Student: The target is methylated-DNA--protein-cysteine methyltransferase from Corynebacterium.

Target sequence: MLIDSPIGPLSLSASGTGLTGISFGGPDGPPTPLLLDAARQLADYFAGTRRLFDVPLDLPAAGFRAAAQARLAEIPYGRTVTYAELAAMSGNPRAVRAAGSACATNPLPIIRPCHRVLRSDGSLGGYRGGLDAKRWLLDHEKRMSGTGGAPAQSNRS

Starting minibinder: SLLDYMAYLQAKYKKQIISYYKKYGGKKPKKYKKKFKRIKRYIKGLIEILSESATTKKEKKLLKKFKKLLKLIEKLE

Folding the sequences together gives this model.
């Protein structure tokens, strides 16, 4: 199922039991009740009216990569962590490169918010959707959390 | 609600189809042909879902609106 978004088209995929993937672009397909609910929650997120997702997920659970990808959802809306902090949250503070790889292979960007993970110097690092999309998502969340919905606040330090 | 989201989608697709018709006078540029095929497939899927689950007057009315929209996009093909 392909939906439009402020960061370009998103392709949603699901199994019979849960959401399995979000791609930046990619294949289209018919809607299902589960995919429609995921699309609705993403539309609410982009509108600034949703911070948390409750769509059923059907994802691998074993290993450090799955653990790190699951921990992404614990990073608060409008907040960021470093790749080293994600590695520590995931049970191995020395596995910083593996935490980076977990972000790069994250099957559910936005819902599992790998855009909230930065390099230690505050630079963006990488993002599957491209750095313009990562910057857009970070700016969106900062605007919606810092202003209480006021669109004019952009210059606070 | 999911029903409100489906109503939003119906209005959105209707606006997109009418906007393209007004801009191009019924001639579709090659790049919009794929977009119209996608919208048509999406509308067919929404009709199928509502046909299986619609029980209220609101749901049946929305189903009618999607069916009219499908006929409109097929006429523009």
């Amino acid at each position: 199922m392909l939906i439009d978004s402020p960061i370009g088209p998103l392709s949603l995929s699901a199994s019979g039991t849960g959401l399995t993937g979000i791609s930046f672009g990619g294949p289209d397909g018919p809607p299902t009740p589960l995919l429609l609910d995921a699309a609705r929650q993403l539309a609410d997120y982009f509108a600034g009216t949703r911070r948390l997702f409750d769509v059923p997920l059907d994802l691998p659970a074993a290993g450090f990569r799955a653990a790190a990808q699951a921990r992404l959802a614990e990073i608060p809306y409008g907040r960021t962590v470093t790749y080293a902090e994600l590695a520590a949250m995931s049970g191995n503070p020395r596995a910083v490169r593996a935490a980076g790889s977990a972000c790069a292979t994250n099957p559910l960007p936005i819902i599992r918010p790998c855009h909230r993970v930065l390099r230690s110097d505050g630079s963006l690092g990488g993002y599957r959707g491209g750095l313009d999309a990562k910057r857009w998502l970070l700016d969106h969340e900062k605007r919606m959390s810092g202003t209480g919905g006021a669109p004019a606040q952009s210059n606070r330090s | 609600s999911l029903l409100d989201y489906m109503a939003y989608l119906q209005a959105k697709y209707k606006k997109q189809i009418i906007s393209y018709y007004k801009k191009y006078g019924g001639k579709k540029p090659k790049k919009y042909k794929k977009k119209f095929k996608r919208i048509k497939r999406y509308i067919k899927g929404l009709i199928e879902i509502l046909s299986e689950s619609a029980t209220t007057k609101k749901e049946k009315k929305l189903l009618k609106k999607f069916k009219k929209l499908l006929k409109l996009i097929e006429k523009l093909e």

All structures and outcomes here are computed predictions, and none has been measured experimentally.

For the first trial, predict the consequence of the binder change K30P for target engagement.

Tutor: Probably no real change in engagement. Position 30 lies in the binder's second helix, where neither lysine nor proline keeps contact with the target. Binder Arg38 picks up a salt bridge to target Asp28 without evident benefit, so the starting design remains the current lead.

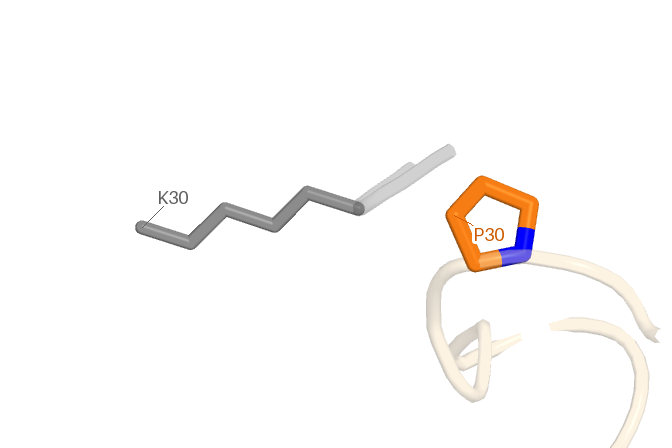
K30P, with the old binder laid onto the new pose, the old side chain gray and the new one orange; target residues, blue in close-ups, are too distant to appear. In every panel, a dashed line is a polar contact in that particular model; a bond that most other predictions lack is treated as absent in the text.

Student: Should the Y42Q variant be considered a downgrade from the current lead?

Tutor: No, a predicted upgrade. Tyr42, in the second helix, rests against target Met1 and Pro31. Glutamine instead hydrogen-bonds to target Asp28 and the backbone of Gly29, suggesting that this loop rewards a well-placed polar partner. Y42Q is carried forward.

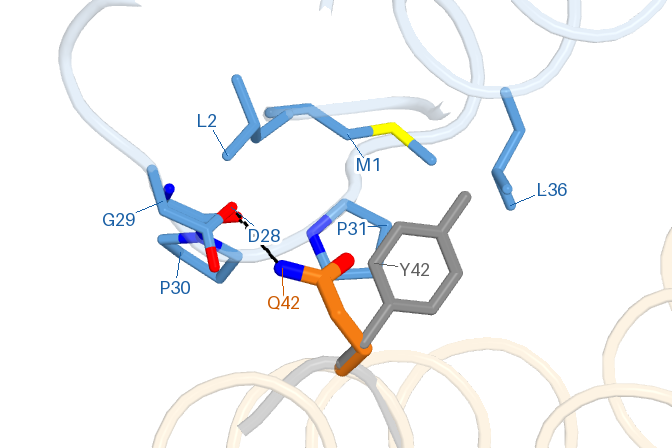
Y42Q among target Met1, Asp28, Gly29 and Pro31.

Student: Will Y5W let the binder engage the target more strongly?

Tutor: No, far less strongly, the prediction says. Tyr5, in the first helix, lies against Ala39 and Arg40 of a target helix. With tryptophan, the binder cannot be placed reliably. The double ring may be too bulky for this site, and Tyr5 stays.

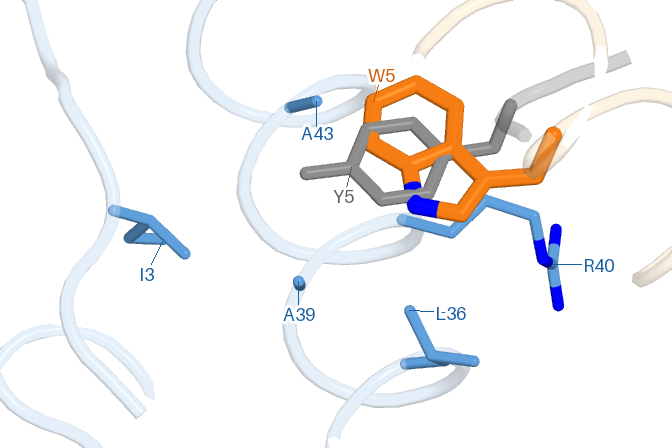
Y5W with target Leu36, Ala39, Arg40 and Ala43.

Student: Tell me whether the Y5M variant gains or loses affinity for the target.

Tutor: It loses a great deal of predicted affinity and is dropped. Again there is no dependable bound arrangement to inspect. Methionine is hydrophobic but flexible, and perhaps cannot replace the flat face that tyrosine presents to target Ala39 and Arg40.

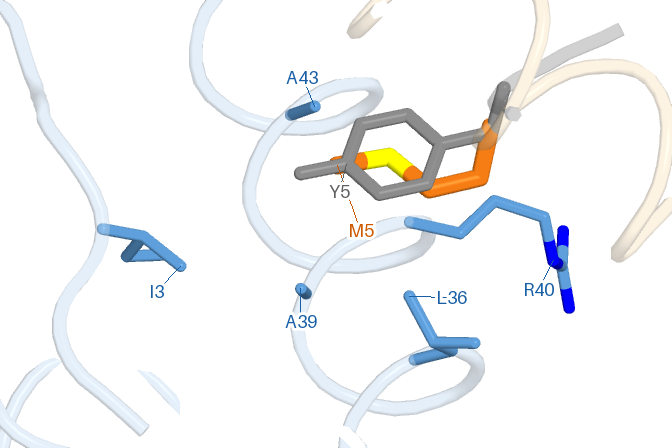
Y5M beside target Leu36, Ala39 and Arg40.

Student: What does Y5F mean for target engagement?

Tutor: Probably stronger engagement. Phenylalanine keeps the contacts with target Ala39 and Arg40 and adds Leu36, although binder Arg38 stops leaning on target Asp28. Taken with tryptophan and methionine, this suggests that a single aromatic ring suits the largely nonpolar patch and needs no hydroxyl. Y5F joins the current lead.

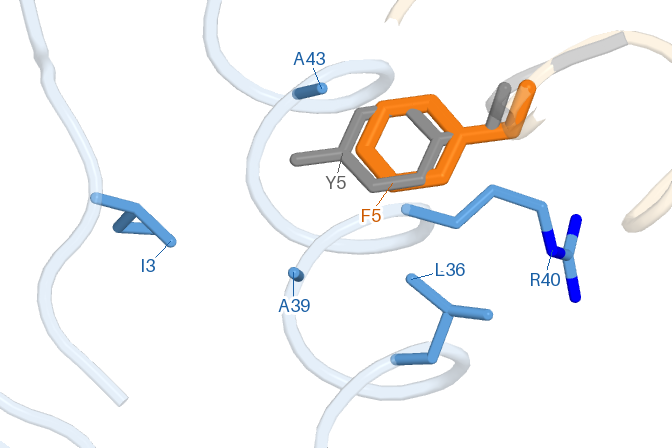
Y5F with target Ile3, Leu36, Ala39, Arg40 and Ala43.

Student: I would like to know whether Q42N counts as a downgrade.

Tutor: Yes, a predicted downgrade. Asparagine has the same amide on a chain one carbon shorter. The hydrogen bonds to target Asp28 and Gly29 disappear, leaving only glancing contact with them, Leu2 and Pro31. Reach seems to matter as well as polarity, and Gln42 stays.

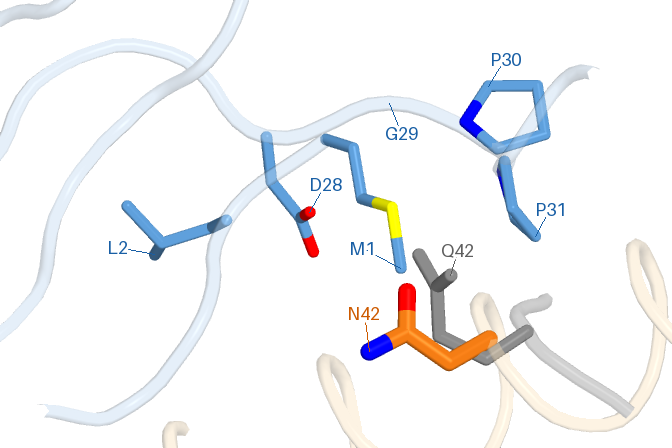
Q42N near target Leu2, Asp28, Gly29 and Pro31.

Student: Will L46F make the binder engage more strongly?

Tutor: No, it is expected to engage much less strongly. Leu46, in the second helix, nestles against target Pro31 and Leu36, whereas the phenylalanine variant yields no trustworthy complex. A rigid ring may fit this spot poorly. The change is discarded.

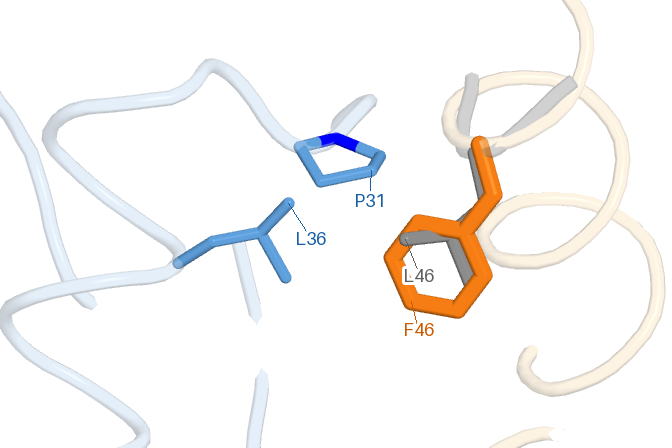
L46F beside target Pro31 and Leu36.

Student: Does the R38M variant gain or lose affinity?

Tutor: It loses predicted affinity by a wide margin, so Arg38 stays. Both side chains at this second-helix position touch target Leu2, so the contacts do not explain the drop. One possibility is that arginine's positive charge attracts nearby acidic target residues, such as Asp28, even without a steady salt bridge.

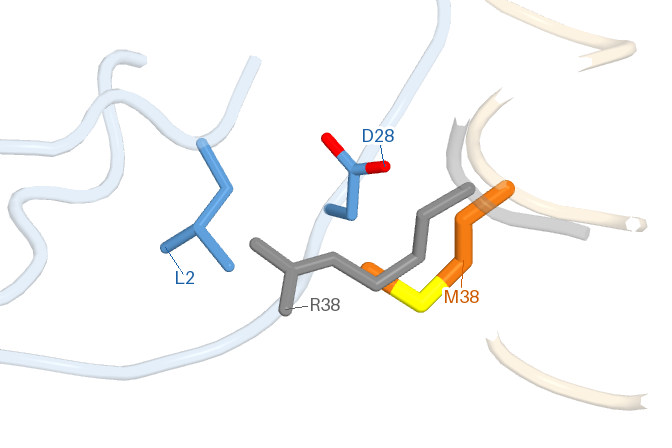
R38M with target Leu2 and Asp28.

Student: Predict the consequence of L46I for target engagement.

Tutor: Probably stronger engagement. Isoleucine keeps leucine's contact with target Leu36 but gives up Pro31, as does binder Ile49. Meanwhile, binder Gln42 trades its hydrogen bonds to target Asp28 and Gly29 for the backbone of target Leu2. Branching closer to the main chain may let the helix settle differently, though the contacts show no obvious source of the gain. L46I is carried forward.

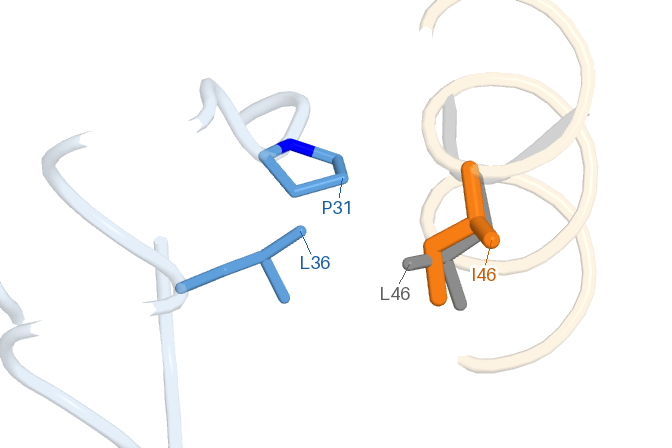
L46I next to target Pro31 and Leu36.

Student: Should R41E be considered a downgrade from the current lead?

Tutor: Yes, a large downgrade in the prediction. Arg41, in the second helix, lies along target Asp28, Gly29 and Pro30 and forms a salt bridge with Asp28. Glutamate merely grazes target Pro31. Binder Gln42 returns to its earlier partners, and binder Ile46 loses target Leu36. A negative charge facing the acidic loop is the likely trouble, and Arg41 is retained.

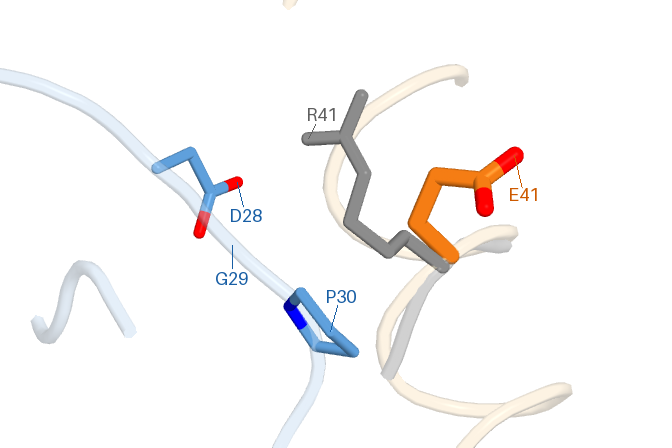
R41E with target Asp28, Gly29 and Pro30.

Student: Will Y8S and Q42H together let the binder engage more strongly?

Tutor: Yes, more strongly, as modelled. His42 gives up glutamine's bond to the backbone of target Leu2, but sits against target Met1 and Asp28 and hydrogen-bonds to Asp28. Its polar ring can supply both packing and bonding. Position 8, in the first helix, has no lasting target contact before or after. Both changes are kept, and since they arrive together, neither can be credited alone.

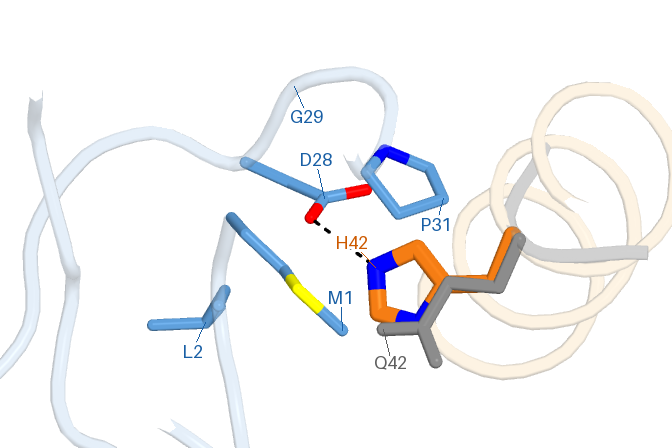
Q42H among target Met1, Leu2, Asp28 and Gly29.

Student: Tell me whether F5T gains or loses affinity.

Tutor: It loses predicted affinity. In the current lead, Phe5 covers target Ala39 and Arg40, while threonine touches Leu36 and Arg40. Binder Leu2 also gains contact with target Pro33, but that apparently cannot compensate for replacing a broad ring with a small polar group. Phe5 stays.

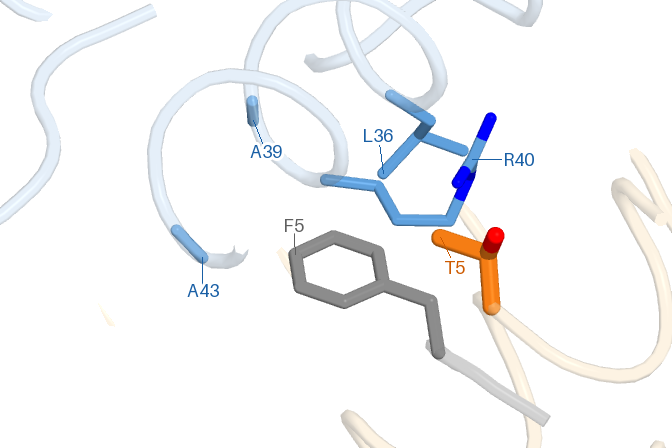
F5T with target Leu36, Ala39, Arg40 and Ala43.

Student: How is I43T expected to affect target engagement?

Tutor: Probably stronger engagement, and the change is kept. Neither isoleucine nor threonine at this second-helix position holds on to the target, but binder Lys35 gains a salt bridge to target Asp4. The benefit is presumably indirect, perhaps through a shift in how the helix sits.

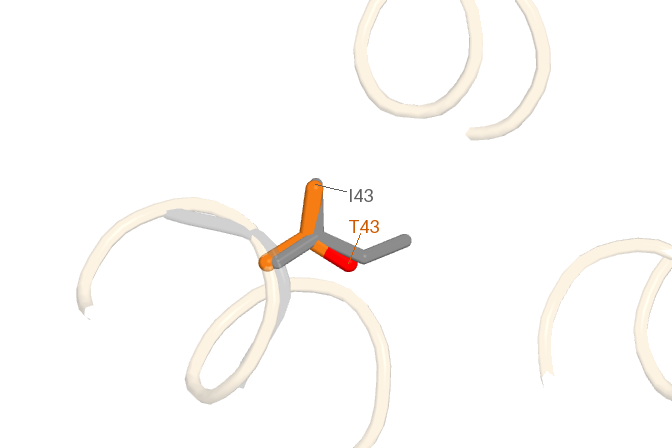
I43T, with no target residue near enough to be drawn.

Student: Would H42F be a downgrade from the current lead?

Tutor: Yes, a computed downgrade. Phenylalanine keeps target Met1 and reaches Pro31 and Leu36, but cannot make histidine's hydrogen bond to Asp28. Binder Arg38 and Arg41 also stop pressing against that aspartate. New contacts elsewhere, including a salt bridge from binder Lys12 to target Asp4, do not make up the difference. As with Y42Q, polar bonding seems worth more here than a hydrophobic ring. His42 stays.

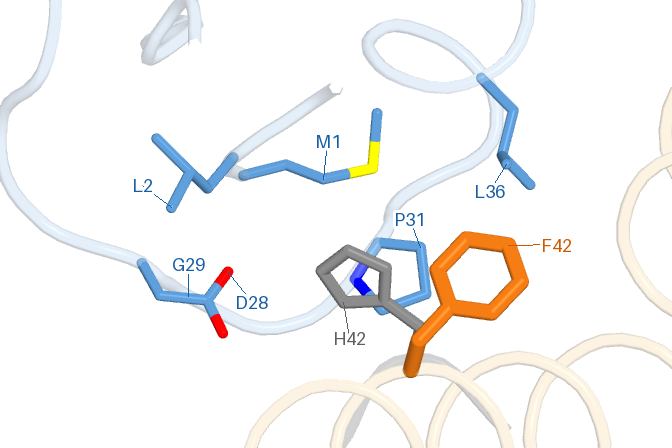
H42F among target Met1, Asp28, Pro31 and Leu36.

Student: Will K35N let the binder engage the target more strongly?

Tutor: No, about as strongly, by prediction. Asparagine at this second-helix position loses lysine's salt bridge to target Asp4. Binder Lys12 pairs with Asp4 instead, and binder Arg38 hydrogen-bonds to the backbone of target Leu2, which may offset the loss. The current lead keeps Lys35.

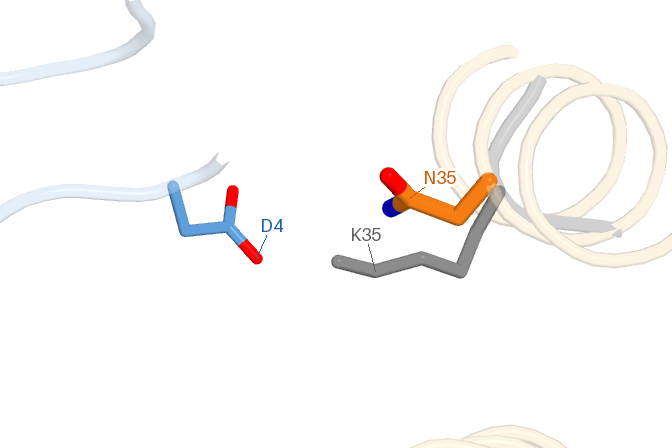
K35N with target Asp4.

Student: Does I46Y gain or lose affinity for the target?

Tutor: It is predicted to lose affinity. Tyrosine touches target Pro31 as well as isoleucine's partner Leu36, and binder Leu2, Phe5 and Ile49 all pick up contacts. Extra contacts evidently need not mean a better fit. Together with L46F, this suggests that aromatic bulk is awkward here, and Ile46 is retained.

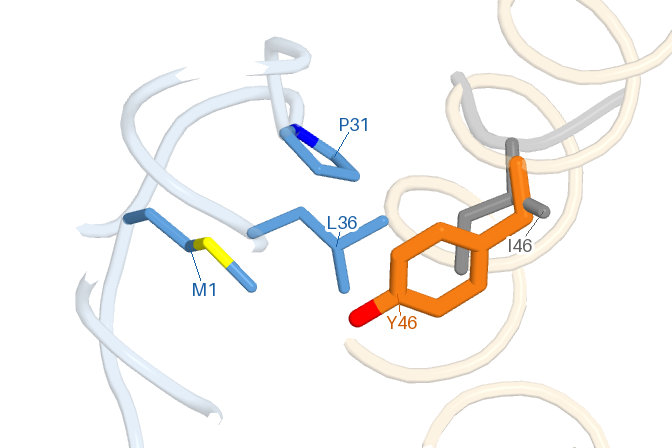
I46Y beside target Met1, Pro31 and Leu36.

Student: Predict the consequence of R38K together with R41D.

Tutor: Probably weaker engagement. Lys38 preserves arginine's contact with target Leu2 and its salt bridge to Asp4, and adds a hydrogen bond to that leucine's backbone, but no longer touches Asp28. Asp41 loses the hold on the target loop and puts a negative charge near Asp28. Repulsion would agree with R41E, although this trial cannot separate the two changes. Neither is kept.

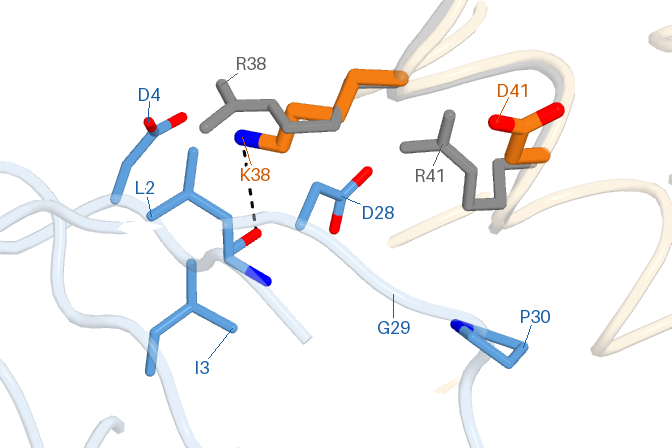
R38K and R41D with target Leu2, Asp4, Asp28, Gly29 and Pro30.

Student: Which design comes out best overall?

Tutor: The one carrying Y5F, Y8S, Y42H, I43T and L46I, with His42 reached by way of glutamine. It is predicted to be far better than the starting design, and its interface is modelled with confidence.

Final sequence: SLLDFMASLQAKYKKQIISYYKKYGGKKPKKYKKKFKRIKRHTKGIIEILSESATTKKEKKLLKKFKKLLKLIEKLE

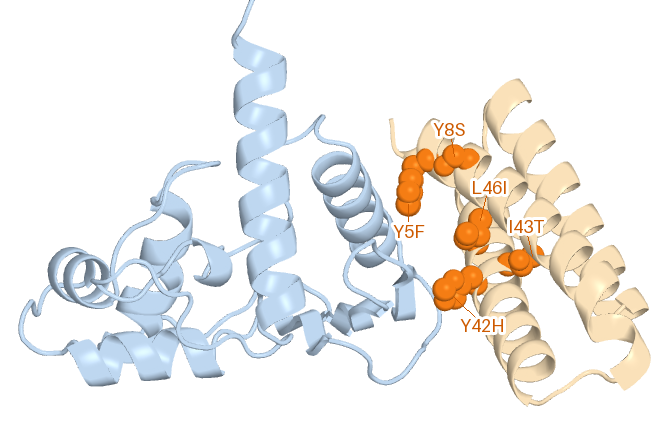
The whole final complex, with the target pale blue, the binder pale orange and the side chains that differ from the start as orange spheres.

Student: What does this target want from a binder?

Tutor: The predictions favor well-fitted nonpolar side chains against the target helix. Binder position 5 does best with phenylalanine, over target Ala39 and Arg40, and position 46 with isoleucine, against target Leu36. Binder Leu2 and Met6 also meet Leu36, and binder Ile49 rests on target Thr32 and Pro33, though no trial varies those positions.

Around target Asp4 and Asp28, they favor positive charge and hydrogen bonding. That means arginine at binder positions 38 and 41, and histidine at 42, where it touches target Met1 while bonding to Asp28. The salt bridge from binder Lys35 appears dispensable, while threonine at 43 helps without steady target contact.

They argue against tryptophan, methionine or threonine at binder position 5, aromatic rings at 46, methionine at 38 and negative charge at 41. At 42, they disfavor both the short amide of asparagine and the purely nonpolar ring of phenylalanine.